Designing a minibinder against phosphinothricin N-acetyltransferase

Target, phosphinothricin N-acetyltransferase: MSPERRPVEIRPATAADMAAVCDIVNHYIETSTVNFRTEPQTPQEWIDDLERLQDRYPWLVAEVEGVVAGIAYAGPWKARNAYDWTVESTVYVSHRHQRLGLGSTLYTHLLKSMEAQGFKSVVAVIGLPNDPSVRLHEALGYTARGTLRAAGYKHGGWHDVGFWQRDFELPAPPRPVRPVTQI

Starting binder: SSPLADFLADGFTEDGFFNALNDALYLAQEPEYDEEAKSIFRELYKHASPEQRKLVEYEYYEFFGSAEELR

Predicted complex (target, then binder):
Amino acid sequence: MSPERRPVEIRPATAADMAAVCDIVNHYIETSTVNFRTEPQTPQEWIDDLERLQDRYPWLVAEVEGVVAGIAYAGPWKARNAYDWTVESTVYVSHRHQRLGLGSTLYTHLLKSMEAQGFKSVVAVIGLPNDPSVRLHEALGYTARGTLRAAGYKHGGWHDVGFWQRDFELPAPPRPVRPVTQI
Amino acid sequence: SSPLADFLADGFTEDGFFNALNDALYLAQEPEYDEEAKSIFRELYKHASPEQRKLVEYEYYEFFGSAEELR
Repeated sequence: MSPERRPVEIRPATAADMAAVCDIVNHYIETSTVNFRTEPQTPQEWIDDLERLQDRYPWLVAEVEGVVAGIAYAGPWKARNAYDWTVESTVYVSHRHQRLGLGSTLYTHLLKSMEAQGFKSVVAVIGLPNDPSVRLHEALGYTARGTLRAAGYKHGGWHDVGFWQRDFELPAPPRPVRPVTQI
Repeated sequence: SSPLADFLADGFTEDGFFNALNDALYLAQEPEYDEEAKSIFRELYKHASPEQRKLVEYEYYEFFGSAEELR
């Protein structure tokens, strides 16, 4: 029998999603070095971040058959105002829903929102090694920008961190970034 | 109709692309459907934009270890 079709839905994240998102990310915190946190997060920490950031930065979830199976979100790169047009992007896909195109689909929607909002530059910070994440980011038009060696210590070893960047074409001087709701 | 048929009939829309890509990826979860999945990937690749082709190559590579046959 052929596999049953299970469409993917991409939508804005809500506070109700954050418990599932927290579980997805805690799996990687606990089982790998791709996330440099050493202790699990709580759903409330995720809710607080969502509420603080969601008006300015896109936060998207992927649903499969009513189950939240992935998240892509953006946040500020640095606090100083000259960085207002640079964002950091992040994506996580549930280990239970891998290789269904969730990362590609989520990031395509995230990048479209950030371009429409008038951001100039998107940076991904990748804990290394992580060849699948590097390949995904490069397939989405990010370019390697450098590596900090031995930037984090986790699970008994030192790990590098790398930076990947995608630029959007934007005039100078740039306009103020538009909120998520105005695009 | 299938997601691929919709993509081909509807003028190669972005939503149609991702629906057909997702369908191919579901088929590829089961090795007995690998040839059907590859057929969909090849059709997507033919009509895909340069950016979409990079995504097809990425997703194909993650299942089959090489995307050279698509090029």

All structures and binding effects here were computed rather than measured, so they may be mistaken.

Candidate 1. Relative to the starting binder, the first running best, Phe18 to Arg with Glu59 to Phe was predicted to bind far worse. Phe18 had rested on the target's Thr105 and Thr108, and Glu59 had hydrogen-bonded to its Ser104. The variant had no reliable placement, so neither edit could be singled out.

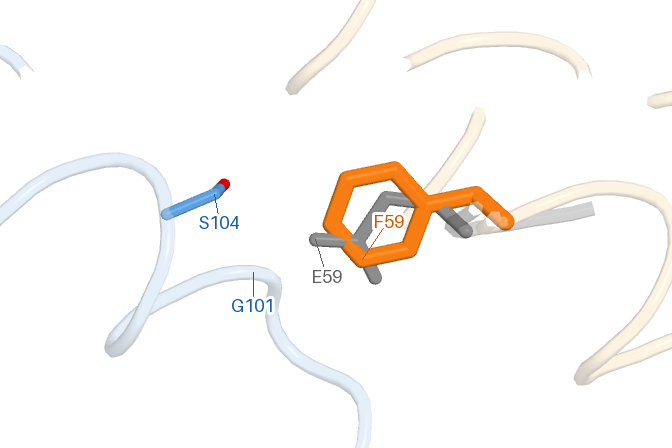
Glu59 to Phe near the target's Gly101 and Ser104, with the old side chain gray, the new one orange and target residues blue. Each close-up shows one of several predicted models, with close polar atoms joined by dashes; the discussion ignores those that don't recur across predictions.

Candidate 2. The variant with Lys54 to Phe, Glu59 to Leu and Glu62 to Trp looked like a far worse binder than the running best in the prediction. No dependable complex emerged. These hydrophobic replacements could not recreate Glu59's hydrogen bond or Glu62's salt bridge to the target's Arg135, a plausible cause.

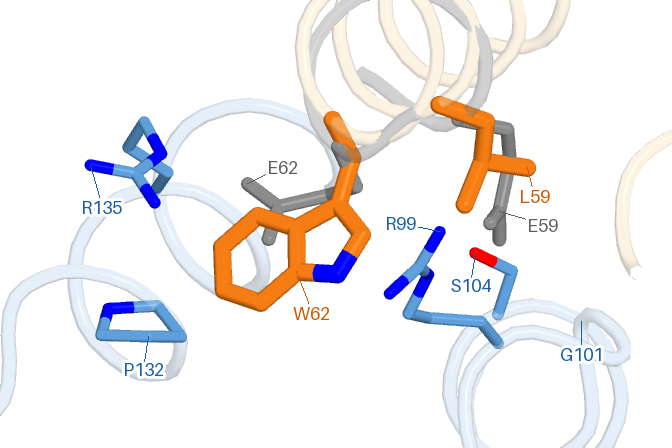
Glu62 to Trp and Glu59 to Leu, overlaid on the earlier pose near the target's Ser104 and Arg135.

Candidate 3. According to the prediction, Gln29 to Asp, Tyr61 to Trp and Glu62 to Ile made the binder worse at holding the target. Gln29 had hydrogen-bonded to the backbone of the target's Arg99 and leaned on its Leu100, whereas the shorter Asp made no lasting contact. Trp61 added packing on the target's Pro132, but Ile62 traded the salt bridge for packing on Arg99.

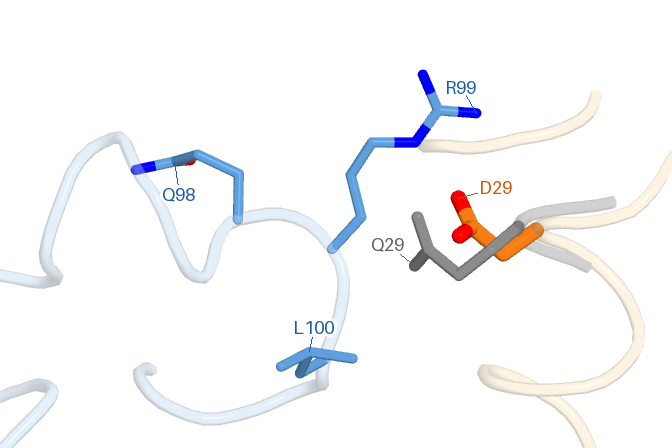
Gln29 to Asp beside the target's Arg99 and Leu100.

Candidate 4. The mutant with Leu25 to Trp and Glu59 to Asp was expected to bind far less avidly than the running best. Leu25 had sat against the target's Leu100. A bulky indole may have crowded that spot, though without a trustworthy pose this remained a guess.

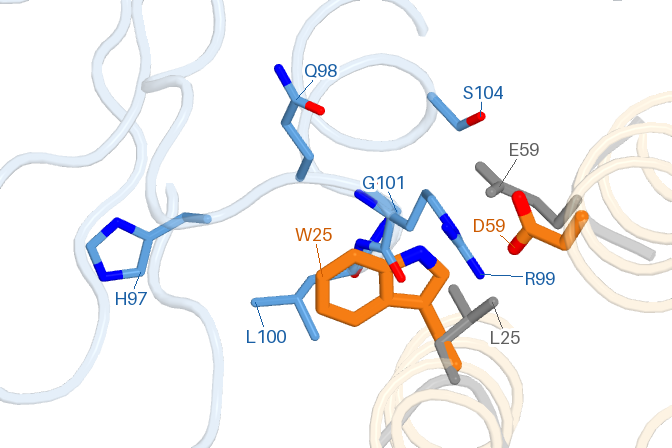
Leu25 to Trp and Glu59 to Asp, overlaid on the earlier pose near the target's Leu100 and Ser104.

Candidate 5. In silico, Tyr58 to Asn with Glu62 to Val lowered affinity sharply. Tyr58 had covered Arg135, Leu136 and Ala139 on a target helix, and the small, polar Asn missed Leu136. Val62 gave up the salt bridge, and the binder's Asn22 lost its hydrogen bond to the backbone of the target's Leu100.

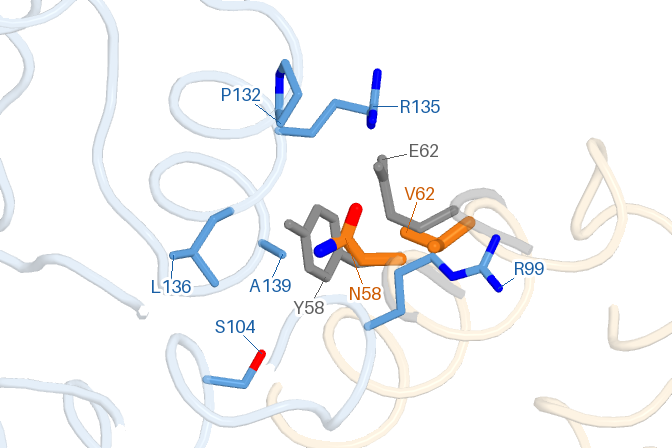
Tyr58 to Asn and Glu62 to Val near the target's Arg135, Leu136 and Ala139.

Candidate 6. With Tyr26 to Trp, Leu55 to Asn and Phe63 to Asp, the modelled binder held the target less firmly. Trp26 kept tyrosine's contacts with the target's Arg6 and Leu100, while Asp63 turned packing on its Arg99 into a salt bridge. Asn55 hydrogen-bonded to the target's Ser104 but abandoned its Ala139 and Leu140. The new polar contacts perhaps failed to repay that lost hydrophobic burial.

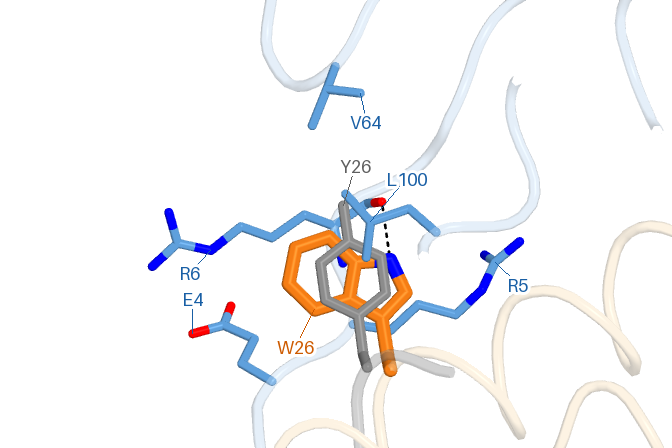
Tyr26 to Trp near the target's Arg5, Arg6 and Leu100.

Candidate 7. Relative to the running best, Tyr26 to Met with Lys54 to Leu was predicted to bind worse. Leu54 touched the target's Ala139 as lysine had. Met26 still met the target's Arg6 but lost the hydrogen bond to its backbone and the packing on Leu100, making it the likelier cause.

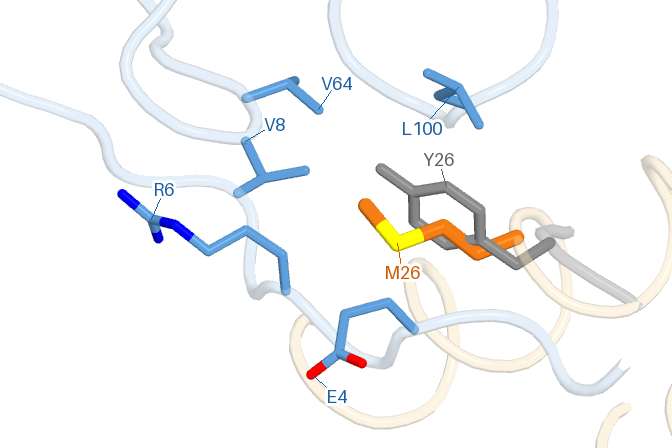
Tyr26 to Met near the target's Arg6 and Leu100.

Candidate 8. The variant with Pro3 to Glu and Tyr61 to Arg looked like a worse binder in the model. Glu3 lay against the target's Arg5 as proline had. Tyr61 had packed on the target's Arg135, but Arg61 found no stable partner, possibly because like charges repel.

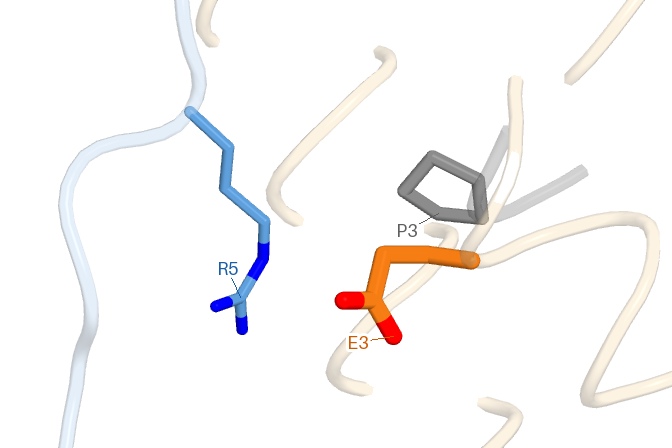
Pro3 to Glu beside the target's Arg5.

Candidate 9. According to the prediction, Phe18 to Tyr with Asp23 to Glu made the binder far worse at holding the target. No convincing complex formed. Asp23 had only grazed the target's Arg5, so suspicion fell on Tyr18, whose hydroxyl may not have fitted against the target's threonines.

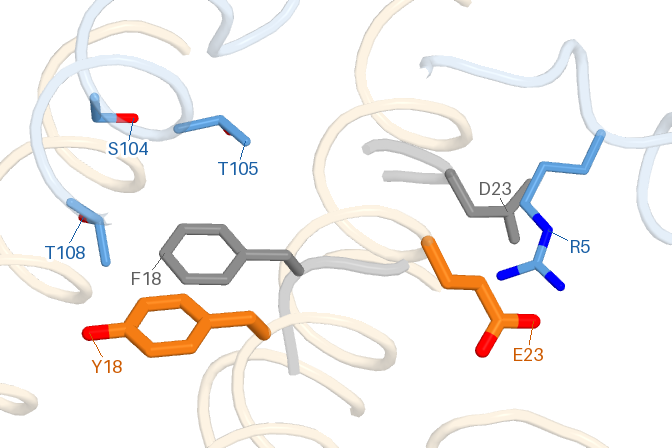
Phe18 to Tyr and Asp23 to Glu near the target's Thr105, Thr108 and Arg5.

Candidate 10. The mutant with Glu51 to Arg and Lys54 to Arg was expected to bind less avidly. Arg54 gained a hydrogen bond to the backbone of the target's Ala139. However, Arg51 replaced a salt bridge to the target's Arg166 with adjacent positive charges, which likely outweighed it.

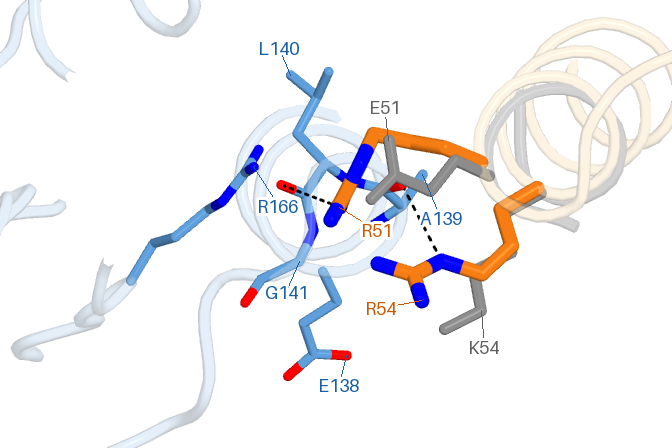
Lys54 to Arg and Glu51 to Arg near the target's Ala139 and Arg166.

Candidate 11. In silico, Phe12 to Leu with Asp23 to Tyr raised affinity, and this became the running best. Position 12 stayed off the interface. Tyr23 packed on the target's Arg5, which aspartate had only brushed, and the binder's Asn22 picked up the target's Val8. Aromatic rings suit arginine's flat guanidinium, though neither edit was tested alone.

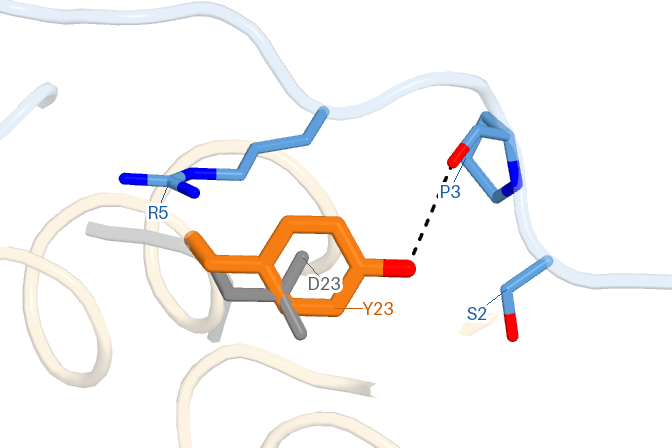
Asp23 to Tyr beside the target's Pro3 and Arg5.

Candidate 12. With Tyr26 to Phe and Glu59 to Ser, the modelled binder held the target less firmly than the new running best. The ring at 26 stayed on the target's Leu100 but shifted from its Arg6 toward Pro7 and Val64. Ser59, presumably too short, missed the target's Ser104, and the binder's Tyr23 came off the target's Arg5.

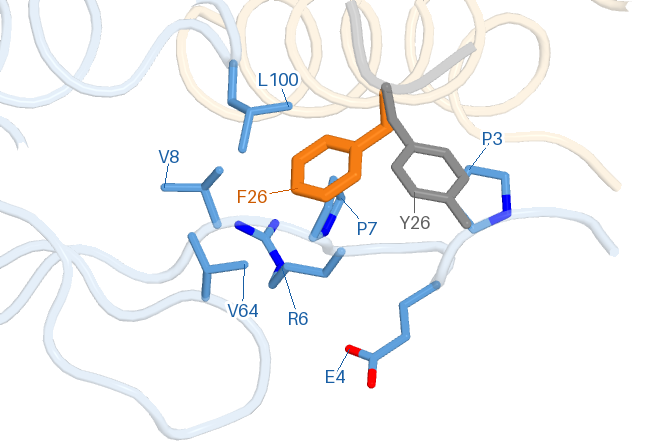
Tyr26 to Phe among the target's Arg6, Pro7, Val64 and Leu100.

Candidate 13. Relative to the running best, Asn19 to Gln with Tyr58 to Ile was predicted to bind worse. Position 19 moved its hydrogen bond from the target's Arg5 to the backbone of its Val8. Ile58, like Asn earlier, missed the target's Leu136, suggesting that a ring's reach mattered more than hydrophobicity alone.

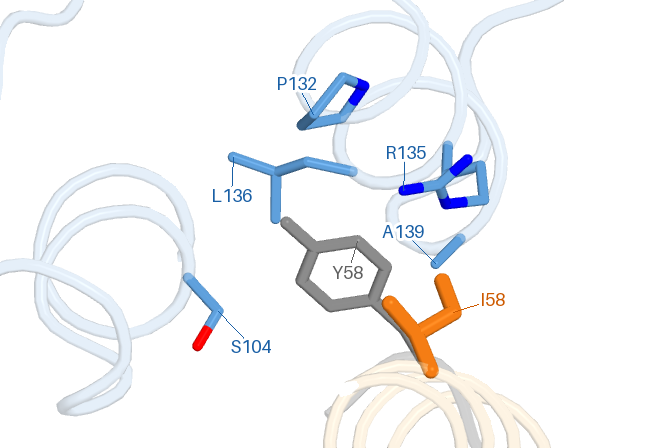
Tyr58 to Ile near the target's Arg135, Leu136 and Ala139.

Candidate 14. The variant with Gln29 to Asp and Glu30 to Phe looked like a far worse binder in the prediction. Phe30, in a loop, gained packing on the target's Pro3. Asp29 again lost the target's Arg99 and Leu100, strengthening the case for glutamine's length and hydrogen-donating amide.

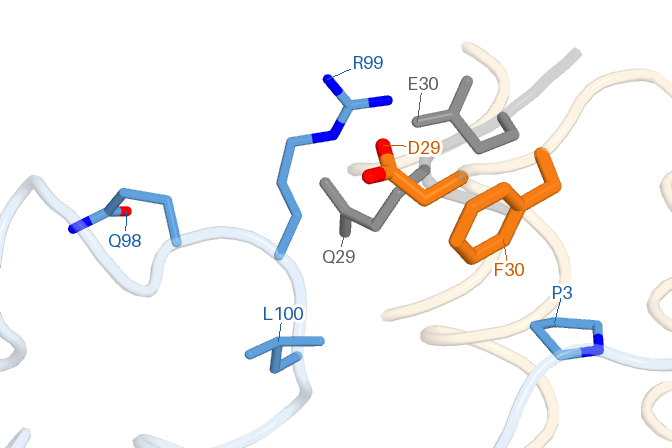
Gln29 to Asp and Glu30 to Phe near the target's Pro3, Arg99 and Leu100.

Candidate 15. According to the prediction, Glu30 to Asp with Asp34 to Ala made the binder better at holding the target, and both edits were carried forward. Neither position touched the target consistently before or after, so the contacts did not explain the gain.

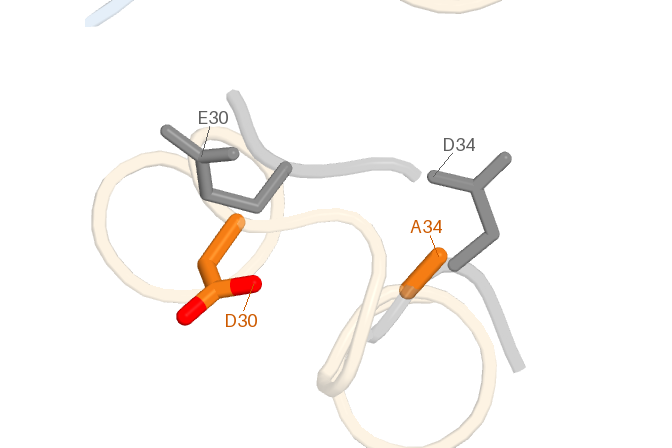
Glu30 to Asp and Asp34 to Ala, with no target residue near enough to draw.

Candidate 16. The mutant with Phe18 to Ile, Asn19 to Lys and Tyr23 to Ile was expected to bind far less avidly. Positions 19 and 23 had no persistent contacts in either model. Phe18 had spanned the target's Ser104, Thr105 and Thr108, while Ile reached only Thr105. The binder's Glu14 also lost its salt bridge to the target's Lys112, and Asn22 its bond to the target's backbone, so Phe18 may have anchored their helix.

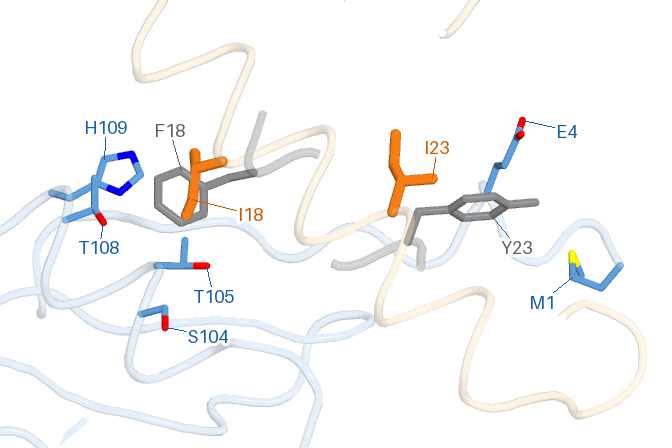
Phe18 to Ile and Tyr23 to Ile near the target's Glu4, Thr105 and Thr108.

Candidate 17. In silico, Phe41 to Leu, Tyr58 to Phe and Ala67 to Val raised affinity, giving a new running best. Phe58 still covered the target's Arg135, Leu136 and Ala139, so the hydroxyl appeared dispensable. Positions 41 and 67 remained off the interface, while the binder's Asp15 and Asn19 engaged the target's Arg6. No single edit could take the credit.

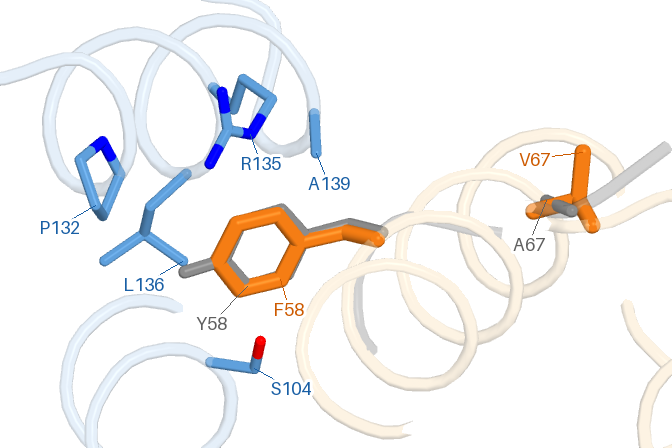
Tyr58 to Phe against the target's Arg135, Leu136 and Ala139.

Candidate 18. With Glu14 to Ile, Glu59 to Asp and Phe63 to Tyr, the modelled binder held the target less firmly. Asp59 retained the hydrogen bond to the target's Ser104, and Tyr63 the packing on its Arg99. Ile14 touched the target's Lys112 but could not pair with its charge, a likely cost, and the binder's Gln29 lost its hydrogen bond.

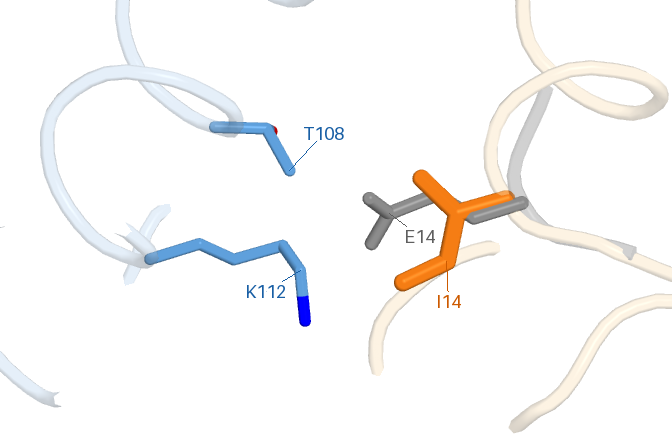
Glu14 to Ile beside the target's Thr108 and Lys112.

The best design overall was candidate 17, which also carried the edits of candidates 11 and 15. It had a confidently modelled interface and was predicted to bind far better than the start.

Final binder: SSPLADFLADGLTEDGFFNALNYALYLAQDPEYAEEAKSILRELYKHASPEQRKLVEFEYYEFFGSVEELR

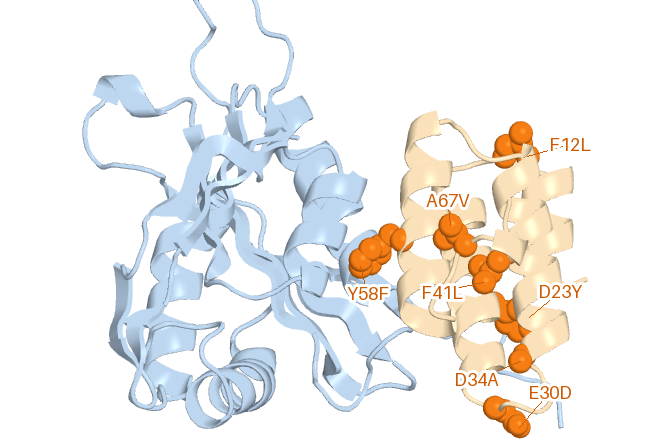
The final complex, with the target pale blue, the binder pale orange and side chains differing from the start as orange spheres.

Since edits always came in groups, each preference is an inference. The predictions favored binder rings on the target's helices: Phe18 over Thr105 and Thr108, and Phe or Tyr at 58 over Arg135, Leu136 and Ala139, with Leu55 nearby. Around the target's Leu100 loop, they favored the binder's Leu25 and Tyr26 for packing, and Asn22 and Gln29 for hydrogen bonds to the backbone. They also favored acids at binder positions 14 and 62, facing the target's Lys112 and Arg135, and Glu59 for its Ser104.

The changes to avoid, by these predictions, were replacing Phe18, removing the ring at 58, shortening Gln29 to Asp, making those acids hydrophobic, and setting arginine against the target's arginines.